# Reading a minibinder's interface with a DUF3887 domain

The surface this binder covers is mostly a stretch of β-strands on a DUF3887 domain-containing protein from Planktothricoides. Hydrophobic side chains mingle there with polar ones, and acidic residues lie around the edges.

Target: MKTSISLCLFGSLVFGTAIPAYAQAYSDVAYPEILAQSQTSEAIAQELIRLMAEGDFETAATKYDAEQKVTAENLEAEWSKFIQQNGDFKQQVEIRENLGNAVVITCEFEKQTIDLIVVLNEANEVISLNLPEN

Starting binder, 86 residues: QEELRRVRSFEEFKDFAMRRLGPDYSPEEVEEALEEARQSRRKVLFPPGFEELLDGGGSDDSYYSYYYNLYYYLLYILRRLARRRQ

Backbone model:
Amino acid sequence: MKTSISLCLFGSLVFGTAIPAYAQAYSDVAYPEILAQSQTSEAIAQELIRLMAEGDFETAATKYDAEQKVTAENLEAEWSKFIQQNGDFKQQVEIRENLGNAVVITCEFEKQTIDLIVVLNEANEVISLNLPEN
Amino acid sequence: QEELRRVRSFEEFKDFAMRRLGPDYSPEEVEEALEEARQSRRKVLFPPGFEELLDGGGSDDSYYSYYYNLYYYLLYILRRLARRRQ
Repeated sequence: MKTSISLCLFGSLVFGTAIPAYAQAYSDVAYPEILAQSQTSEAIAQELIRLMAEGDFETAATKYDAEQKVTAENLEAEWSKFIQQNGDFKQQVEIRENLGNAVVITCEFEKQTIDLIVVLNEANEVISLNLPEN
Repeated sequence: QEELRRVRSFEEFKDFAMRRLGPDYSPEEVEEALEEARQSRRKVLFPPGFEELLDGGGSDDSYYSYYYNLYYYLLYILRRLARRRQ
């Protein structure tokens, strides 16, 4: 499995210039458990939002804990309603907070910028995607 | 986690939240955030609503998922309220 290193390199492109070049330096290897857990929850949250924005509600639904009984149709209906209210999705701006098992991602829509919240269980399966009103 | 799995009512959840968050947030702050959480939650992206669980229709996993999600939503609201007060 060699693709993990490539993922880390792509992640560093988003950060500011003050970050030391982690160009696969030994520091990534030195803190694998902490980095893996933080990146895993953030990566899952970002991927979920990306899938929703791309209209891949089938794949998005597979990220949910099965006990939530979320379907692609449920996700599509609520995302479409949210988009009608706020305009088309434009981009993920930043991870505003990581609360451990909840990741708050600031997202830009045509009409406004909104914090979306992804809550994960201990197995990193999605419990909820919160689409709050502003 | 094991403590949260035993929560079966909003009153039990409030007691849990007050104990867990008490070092960092006052009881008044937690109450304000809980009230906002009750008013602003969206159904489709959360487990069954608080009122639905009061009818005793939930499974053990449904109660846990609901209160687990509510706890993190509460944290989000607390952080947002703190930002507003600046």

At the start, the binder's fifth helix lays Y68, Y72, Y73 and Y76 across the target's strands, while binder R42 and L45 meet the target near L131. All structures and changes in binding described here are computed, not measured. Each round makes substitutions in the running best, initially the starting binder, and is compared with it.

## Round 1: Y76F

Is the Y76F variant worse at binding the target than the running best?

Prediction: Yes, it is worse. On the fifth helix, Y76 rests against target V104, D115 and I117. Phenylalanine keeps the hydrophobic contacts but loses D115, suggesting that the hydroxyl suits this acidic neighbor. The starting binder stays.

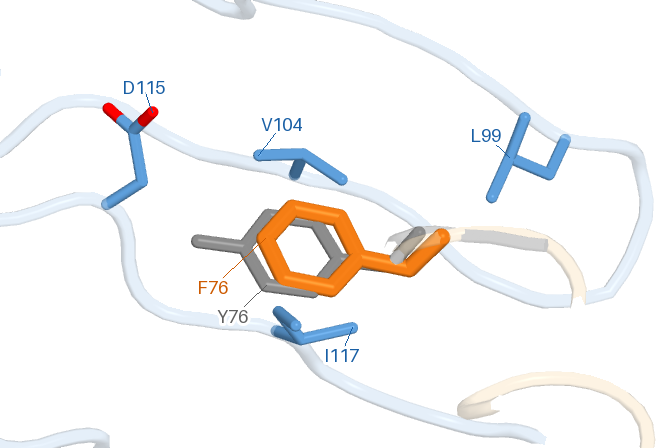
Y76F beside target L99, V104, D115 and I117, with the old side chain gray, the new one orange and target residues blue. Throughout, dashed lines are the polar contacts of just the one model drawn; some don't hold up in repeat predictions, and the text doesn't count them.

## Round 2: F46N, P47G

Do F46N and P47G weaken the interaction?

Prediction: No, it tightens. These loop residues only graze target S128 and Q68, and their replacements make no lasting contact. The contacts do not explain the gain, though glycine may let the loop settle differently. This variant becomes the running best.

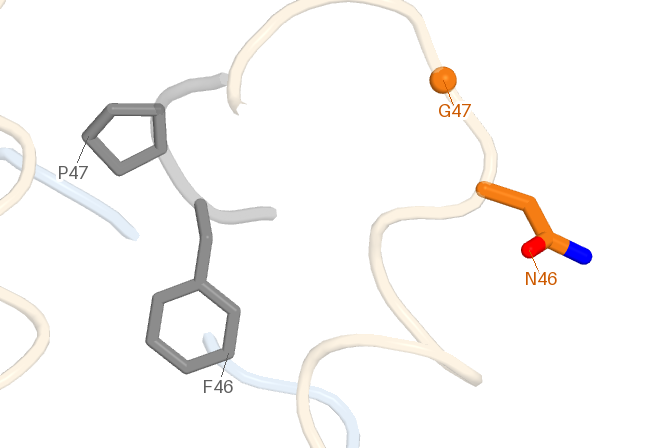
F46N and P47G, with the old binder laid onto the new pose and no target residue close enough to draw.

## Round 3: S65A, Y76R

Is binding preserved, improved or reduced following S65A and Y76R?

Prediction: Greatly reduced, with no reliable placement on the target. Alanine cannot repeat binder S65's hydrogen bond to target Q68. Arginine might pair with target D115, but may cover V104 and I117 less well than a ring. Both are dropped.

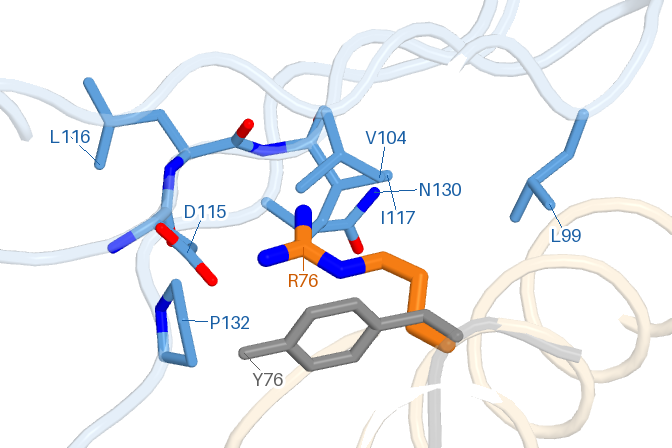
Y76R laid onto the earlier pose, near target V104, D115 and I117.

## Round 4: S65V, Y68V, L75F, Y76F

Do these substitutions leave binding unchanged?

Prediction: No, it falls sharply, and the pose becomes uncertain. All lie on the fifth helix. Binder Y68 hydrogen-bonds to target N101 and the L120 backbone while packing against V119, N121 and I127, a span valine probably cannot cover. The hydroxyls at binder 65 and 76 also go, so blame cannot be assigned. Nothing is kept.

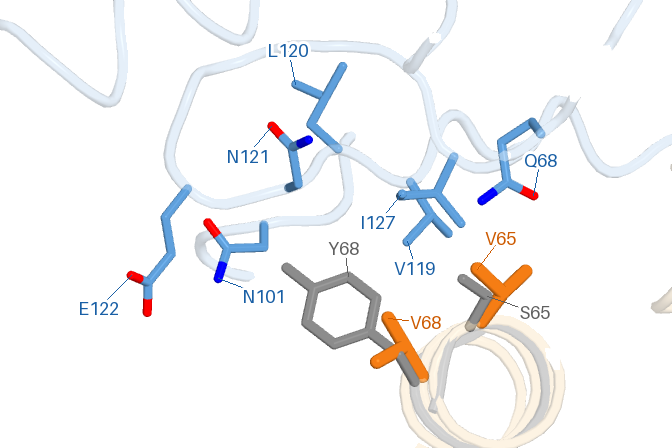
Y68V and S65V laid onto the earlier pose, near target Q68, N101, V119 and I127.

## Round 5: K43N, Y72K, R79E, R83F

Is this variant a worse binder than the running best?

Prediction: Yes, far worse, with no dependable pose. Binder R79 and R83 form salt bridges with target E97; the variant removes both and puts a negative charge nearby. It also loses the Y72 ring that lies on target N101, A102 and V119. Either loss could matter, and the set is discarded.

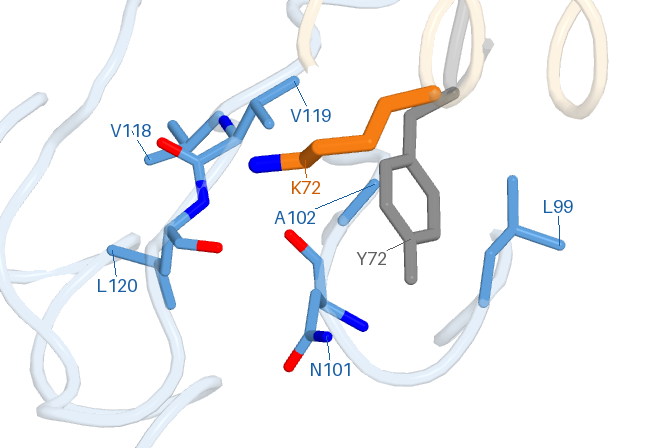
Y72K laid onto the earlier pose, near target N101, A102 and V119.

## Round 6: Y72I

Does Y72I weaken the interaction?

Prediction: Yes, severely, and the binder can no longer be placed confidently. Isoleucine is shorter, branches close to the backbone and cannot hydrogen-bond to target N101. Hydrophobicity alone seems insufficient over A102 and V119. Tyrosine stays.

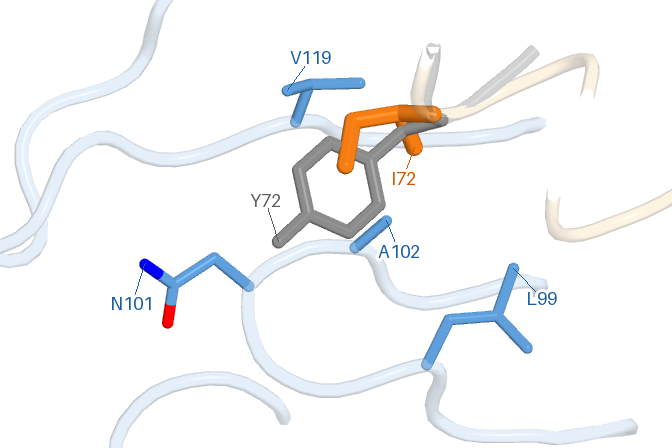
Y72I beside target L99, N101, A102 and V119.

## Round 7: S65L, Y68F

Do S65L and Y68F preserve, improve or reduce binding?

Prediction: They reduce it. Binder L65 trades a hydrogen bond with target Q68 for packing on I127. Binder F68 still meets N101, V119 and I127 but loses tyrosine's hydrogen bonds. The added packing may not repay the polar losses. Neither is kept.

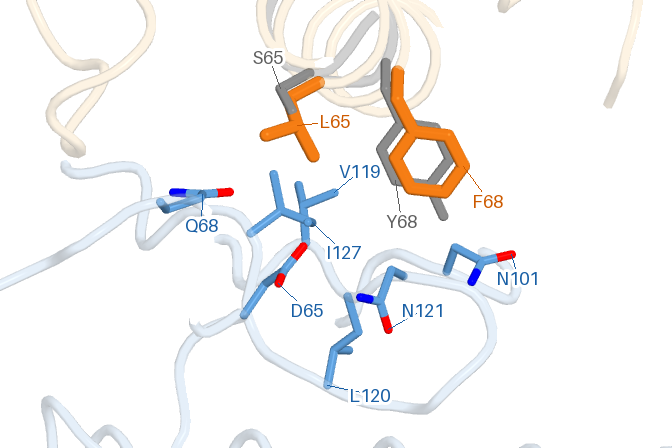
Y68F and S65L near target Q68, N101, L120 and I127.

## Round 8: S65P, N69L, L75A, R79W

Is binding unchanged by these substitutions?

Prediction: No, it drops steeply, leaving no trustworthy pose. Binder N69 can no longer hydrogen-bond to target S128 and N130, S65 to Q68, nor R79 pair with E97. Proline may also strain the helix. The running best stands.

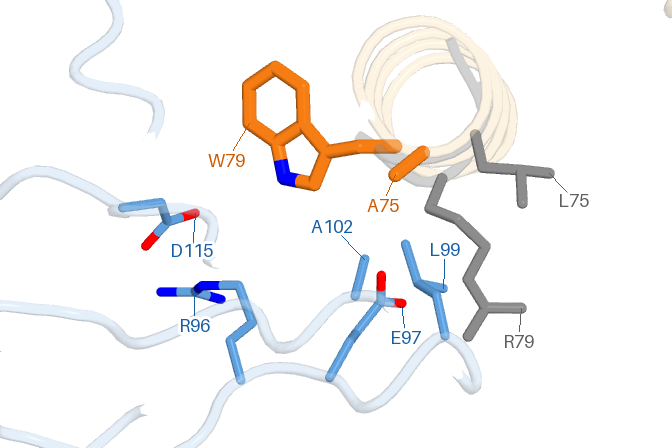
R79W and L75A laid onto the earlier pose, near target R96, E97 and L99.

## Round 9: V44T, Y72F, Y73V, Y76F

Is this variant worse at binding than the running best?

Prediction: Yes, it is worse. Binder F72 keeps its packing and adds target L99, but loses the N101 hydrogen bond. V73 merely brushes I117 and N130, and T44 makes only glancing contact. F76 again loses D115, a change predicted to hurt on its own in round 1. All are dropped.

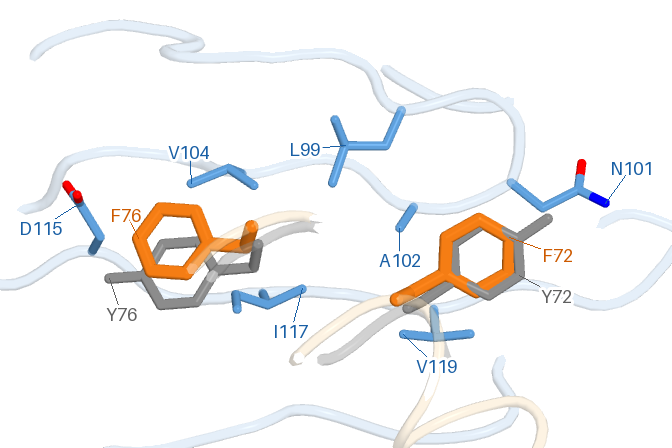
Y72F and Y76F near target N101, V104, D115 and V119.

## Round 10: K43E, Y68F, Y72L, R79M

Do these substitutions weaken the interaction?

Prediction: Yes, greatly, and no convincing pose remains. Both tyrosine hydroxyls that bond to target N101 disappear, as does the charge facing E97 from binder 79. Binder E43 might also repel target E133. The causes cannot be separated, and none is carried forward.

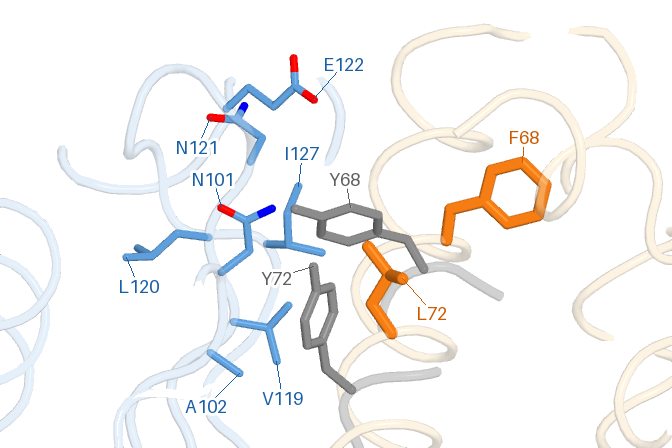
Y68F and Y72L laid onto the earlier pose, near target N101, A102 and V119.

## Round 11: A37L, R41P, R42M, Y73V

Is binding preserved, improved or reduced following these substitutions?

Prediction: Improved. On the binder's first strand, R42 has no stable contact in the running best, whereas M42 packs against target I117, N130 and P132. V73 meets N130 where Y73 met I117, so the smaller residue may make room for methionine. P41 skims E133 and L37 stays clear of the target. No single substitution can take the credit, and all enter the running best.

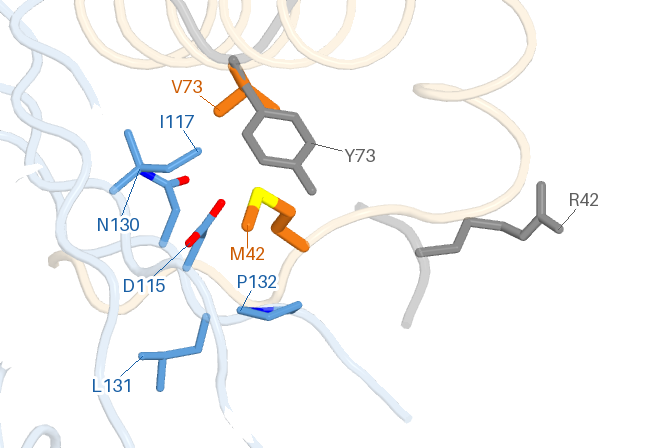
R42M and Y73V near target I117, N130 and P132, with the old binder laid onto the new pose.

## Round 12: K43R, Y72E

Do K43R and Y72E leave binding unchanged?

Prediction: No, it goes down, and the pose shifts. Binder R43 keeps a salt bridge to target E78 and adds E133, but approaches the like-charged K81. E72 retains tyrosine's contacts, though a charge may sit poorly against A102 and V119. Binder Y68 loses its N101 bond, and L75 leaves target L99. Both substitutions are rejected.

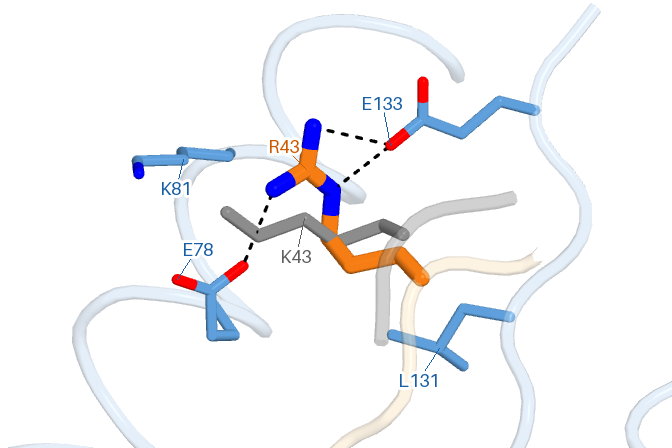
K43R among target E78, K81, L131 and E133.

## Round 13: V44P

Is the V44P variant a worse binder than the running best?

Prediction: No, it is better. Like valine, proline only grazes target S128, L129 and N130. Nearby, binder P41 gains a backbone hydrogen bond with E133 and N46 gains packing on V70, although P48 leaves target K69. Proline may hold this strand in a useful shape. It joins the running best.

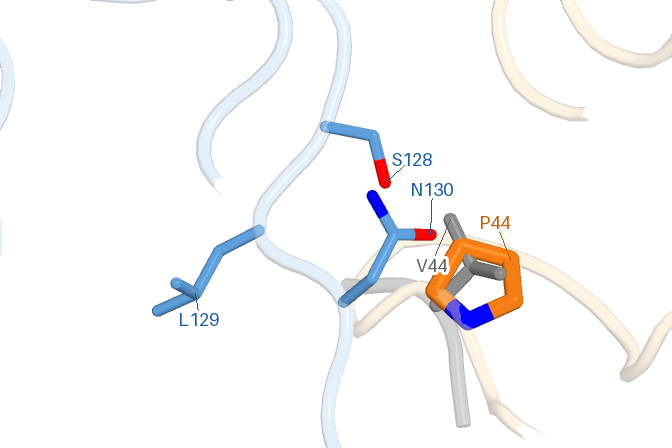
V44P beside target S128, L129 and N130.

## Round 14: R79Y

Does R79Y weaken the interaction?

Prediction: Yes, it does. Tyrosine still touches target E97 but gives up the salt bridge and the packing on L99. New contact between binder L45 and target L75 apparently cannot compensate. Arginine stays.

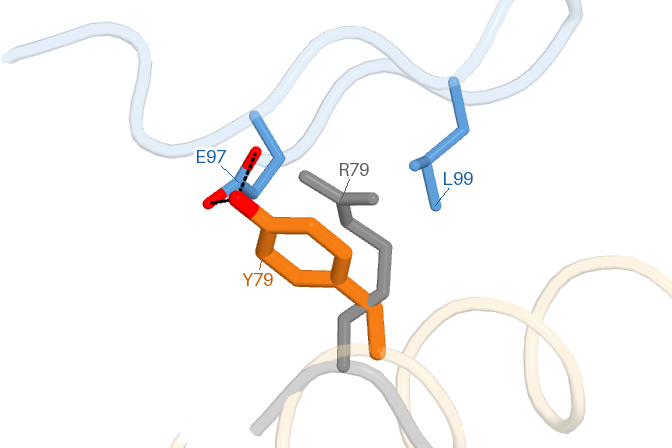
R79Y beside target E97 and L99.

## Round 15: L45H, E51N, Y68F, R79H

Do these substitutions preserve, improve or reduce binding?

Prediction: They reduce it. Loop residue L45 nestles against target E78, W79, L129 and L131 and makes a backbone hydrogen bond with L129. The more polar histidine loses all of this. Binder H79 replaces the E97 salt bridge with a hydrogen bond, F68 sheds contacts and N51 stays off the target. Several losses could contribute, and nothing is kept.

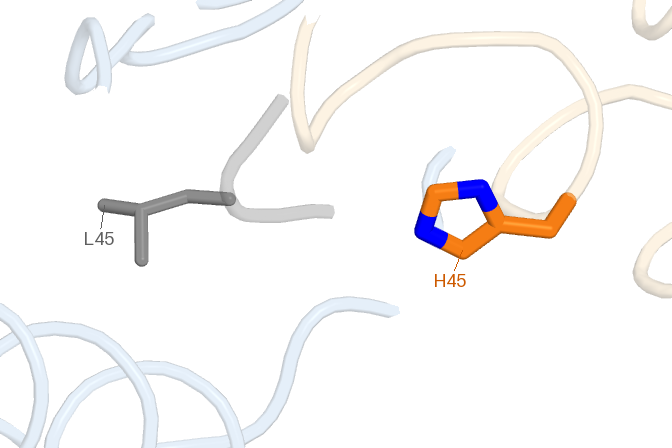
L45H, with the old binder laid onto the new pose and no target residue close enough to draw.

## Round 16: E51D, Y68F

Do E51D and Y68F leave binding unchanged?

Prediction: Yes, about the same. Binder 51 makes no lasting contact in either form. F68 loses its hydrogen bonds and packs only on target N101 and V119. Binder L45 gains contacts with target Y64 and L75, perhaps offsetting this, so the hydroxyl at 68 does not appear indispensable. The running best stays.

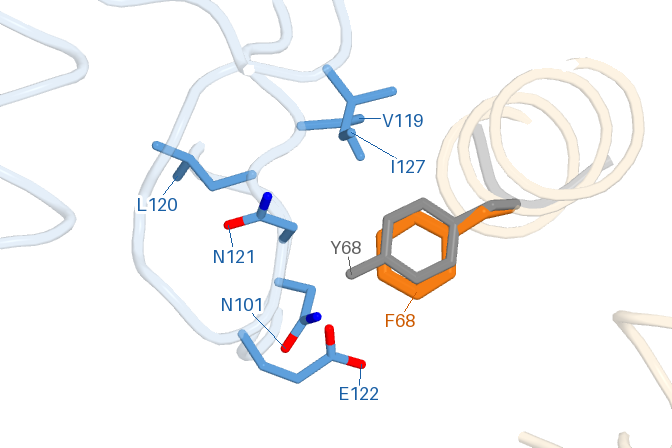
Y68F near target N101, V119, L120 and I127.

## Round 17: K43L, Y68F

Is the K43L, Y68F variant worse at binding than the running best?

Prediction: Yes, it is worse. F68 again lacks tyrosine's hydrogen bonds. Binder L43 loses the backbone bond with target L131, P41 loses its bond with E133, and M42 leaves I117 and N130. Given round 16, the disturbed strand is the likelier cause. Both are dropped.

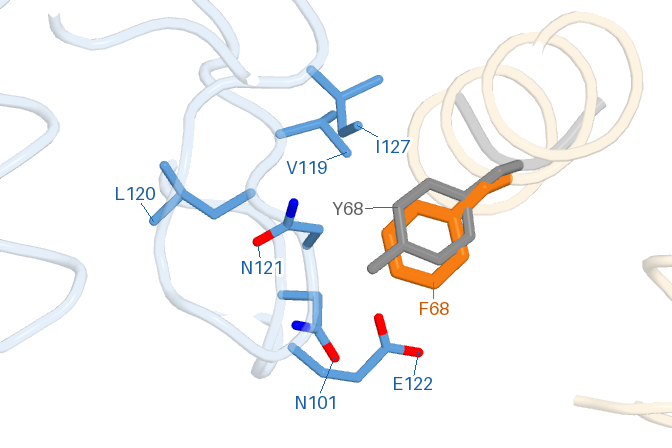
Y68F near target N101, V119 and N121.

## What the predictions favor

The best design overall comes from round 13 and carries A37L, R41P, R42M, V44P, F46N, P47G and Y73V. It is predicted to bind far better than the start, with a confidently modelled interface.

Final binder: QEELRRVRSFEEFKDFAMRRLGPDYSPEEVEEALEELRQSPMKPLNGPGFEELLDGGGSDDSYYSYYYNLYYVLLYILRRLARRRQ

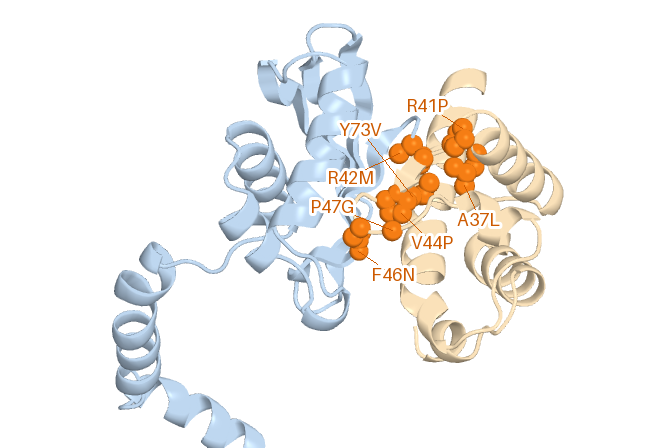
The final complex, with the target pale blue, the binder pale orange and side chains that differ from the start as orange spheres.

On the binder's fifth helix, the predictions favor tyrosine at 72, over target N101, A102 and V119, and at 76, where it joins V104 and I117 packing to a hydrogen bond with D115. Binder 68 suits an aromatic ring, with tyrosine the safer choice. Arginine at 79, accompanied by R83, complements target E97, and N69 supplies hydrogen bonds to S128 and N130.

Along the binder's strand and loop, they favor proline at 44 and backbone pairing from positions 41, 43 and 45 to target E133, L131 and L129. Hydrophobic M42 and L45, with a small V73 nearby, fit this region, though these were tested only in combination.

The predictions argue against isoleucine at binder 72, removing the hydroxyl at 76, giving up the positive charge at 79, and combinations that strip the helix of its polar contacts or loosen the strand's backbone pairing.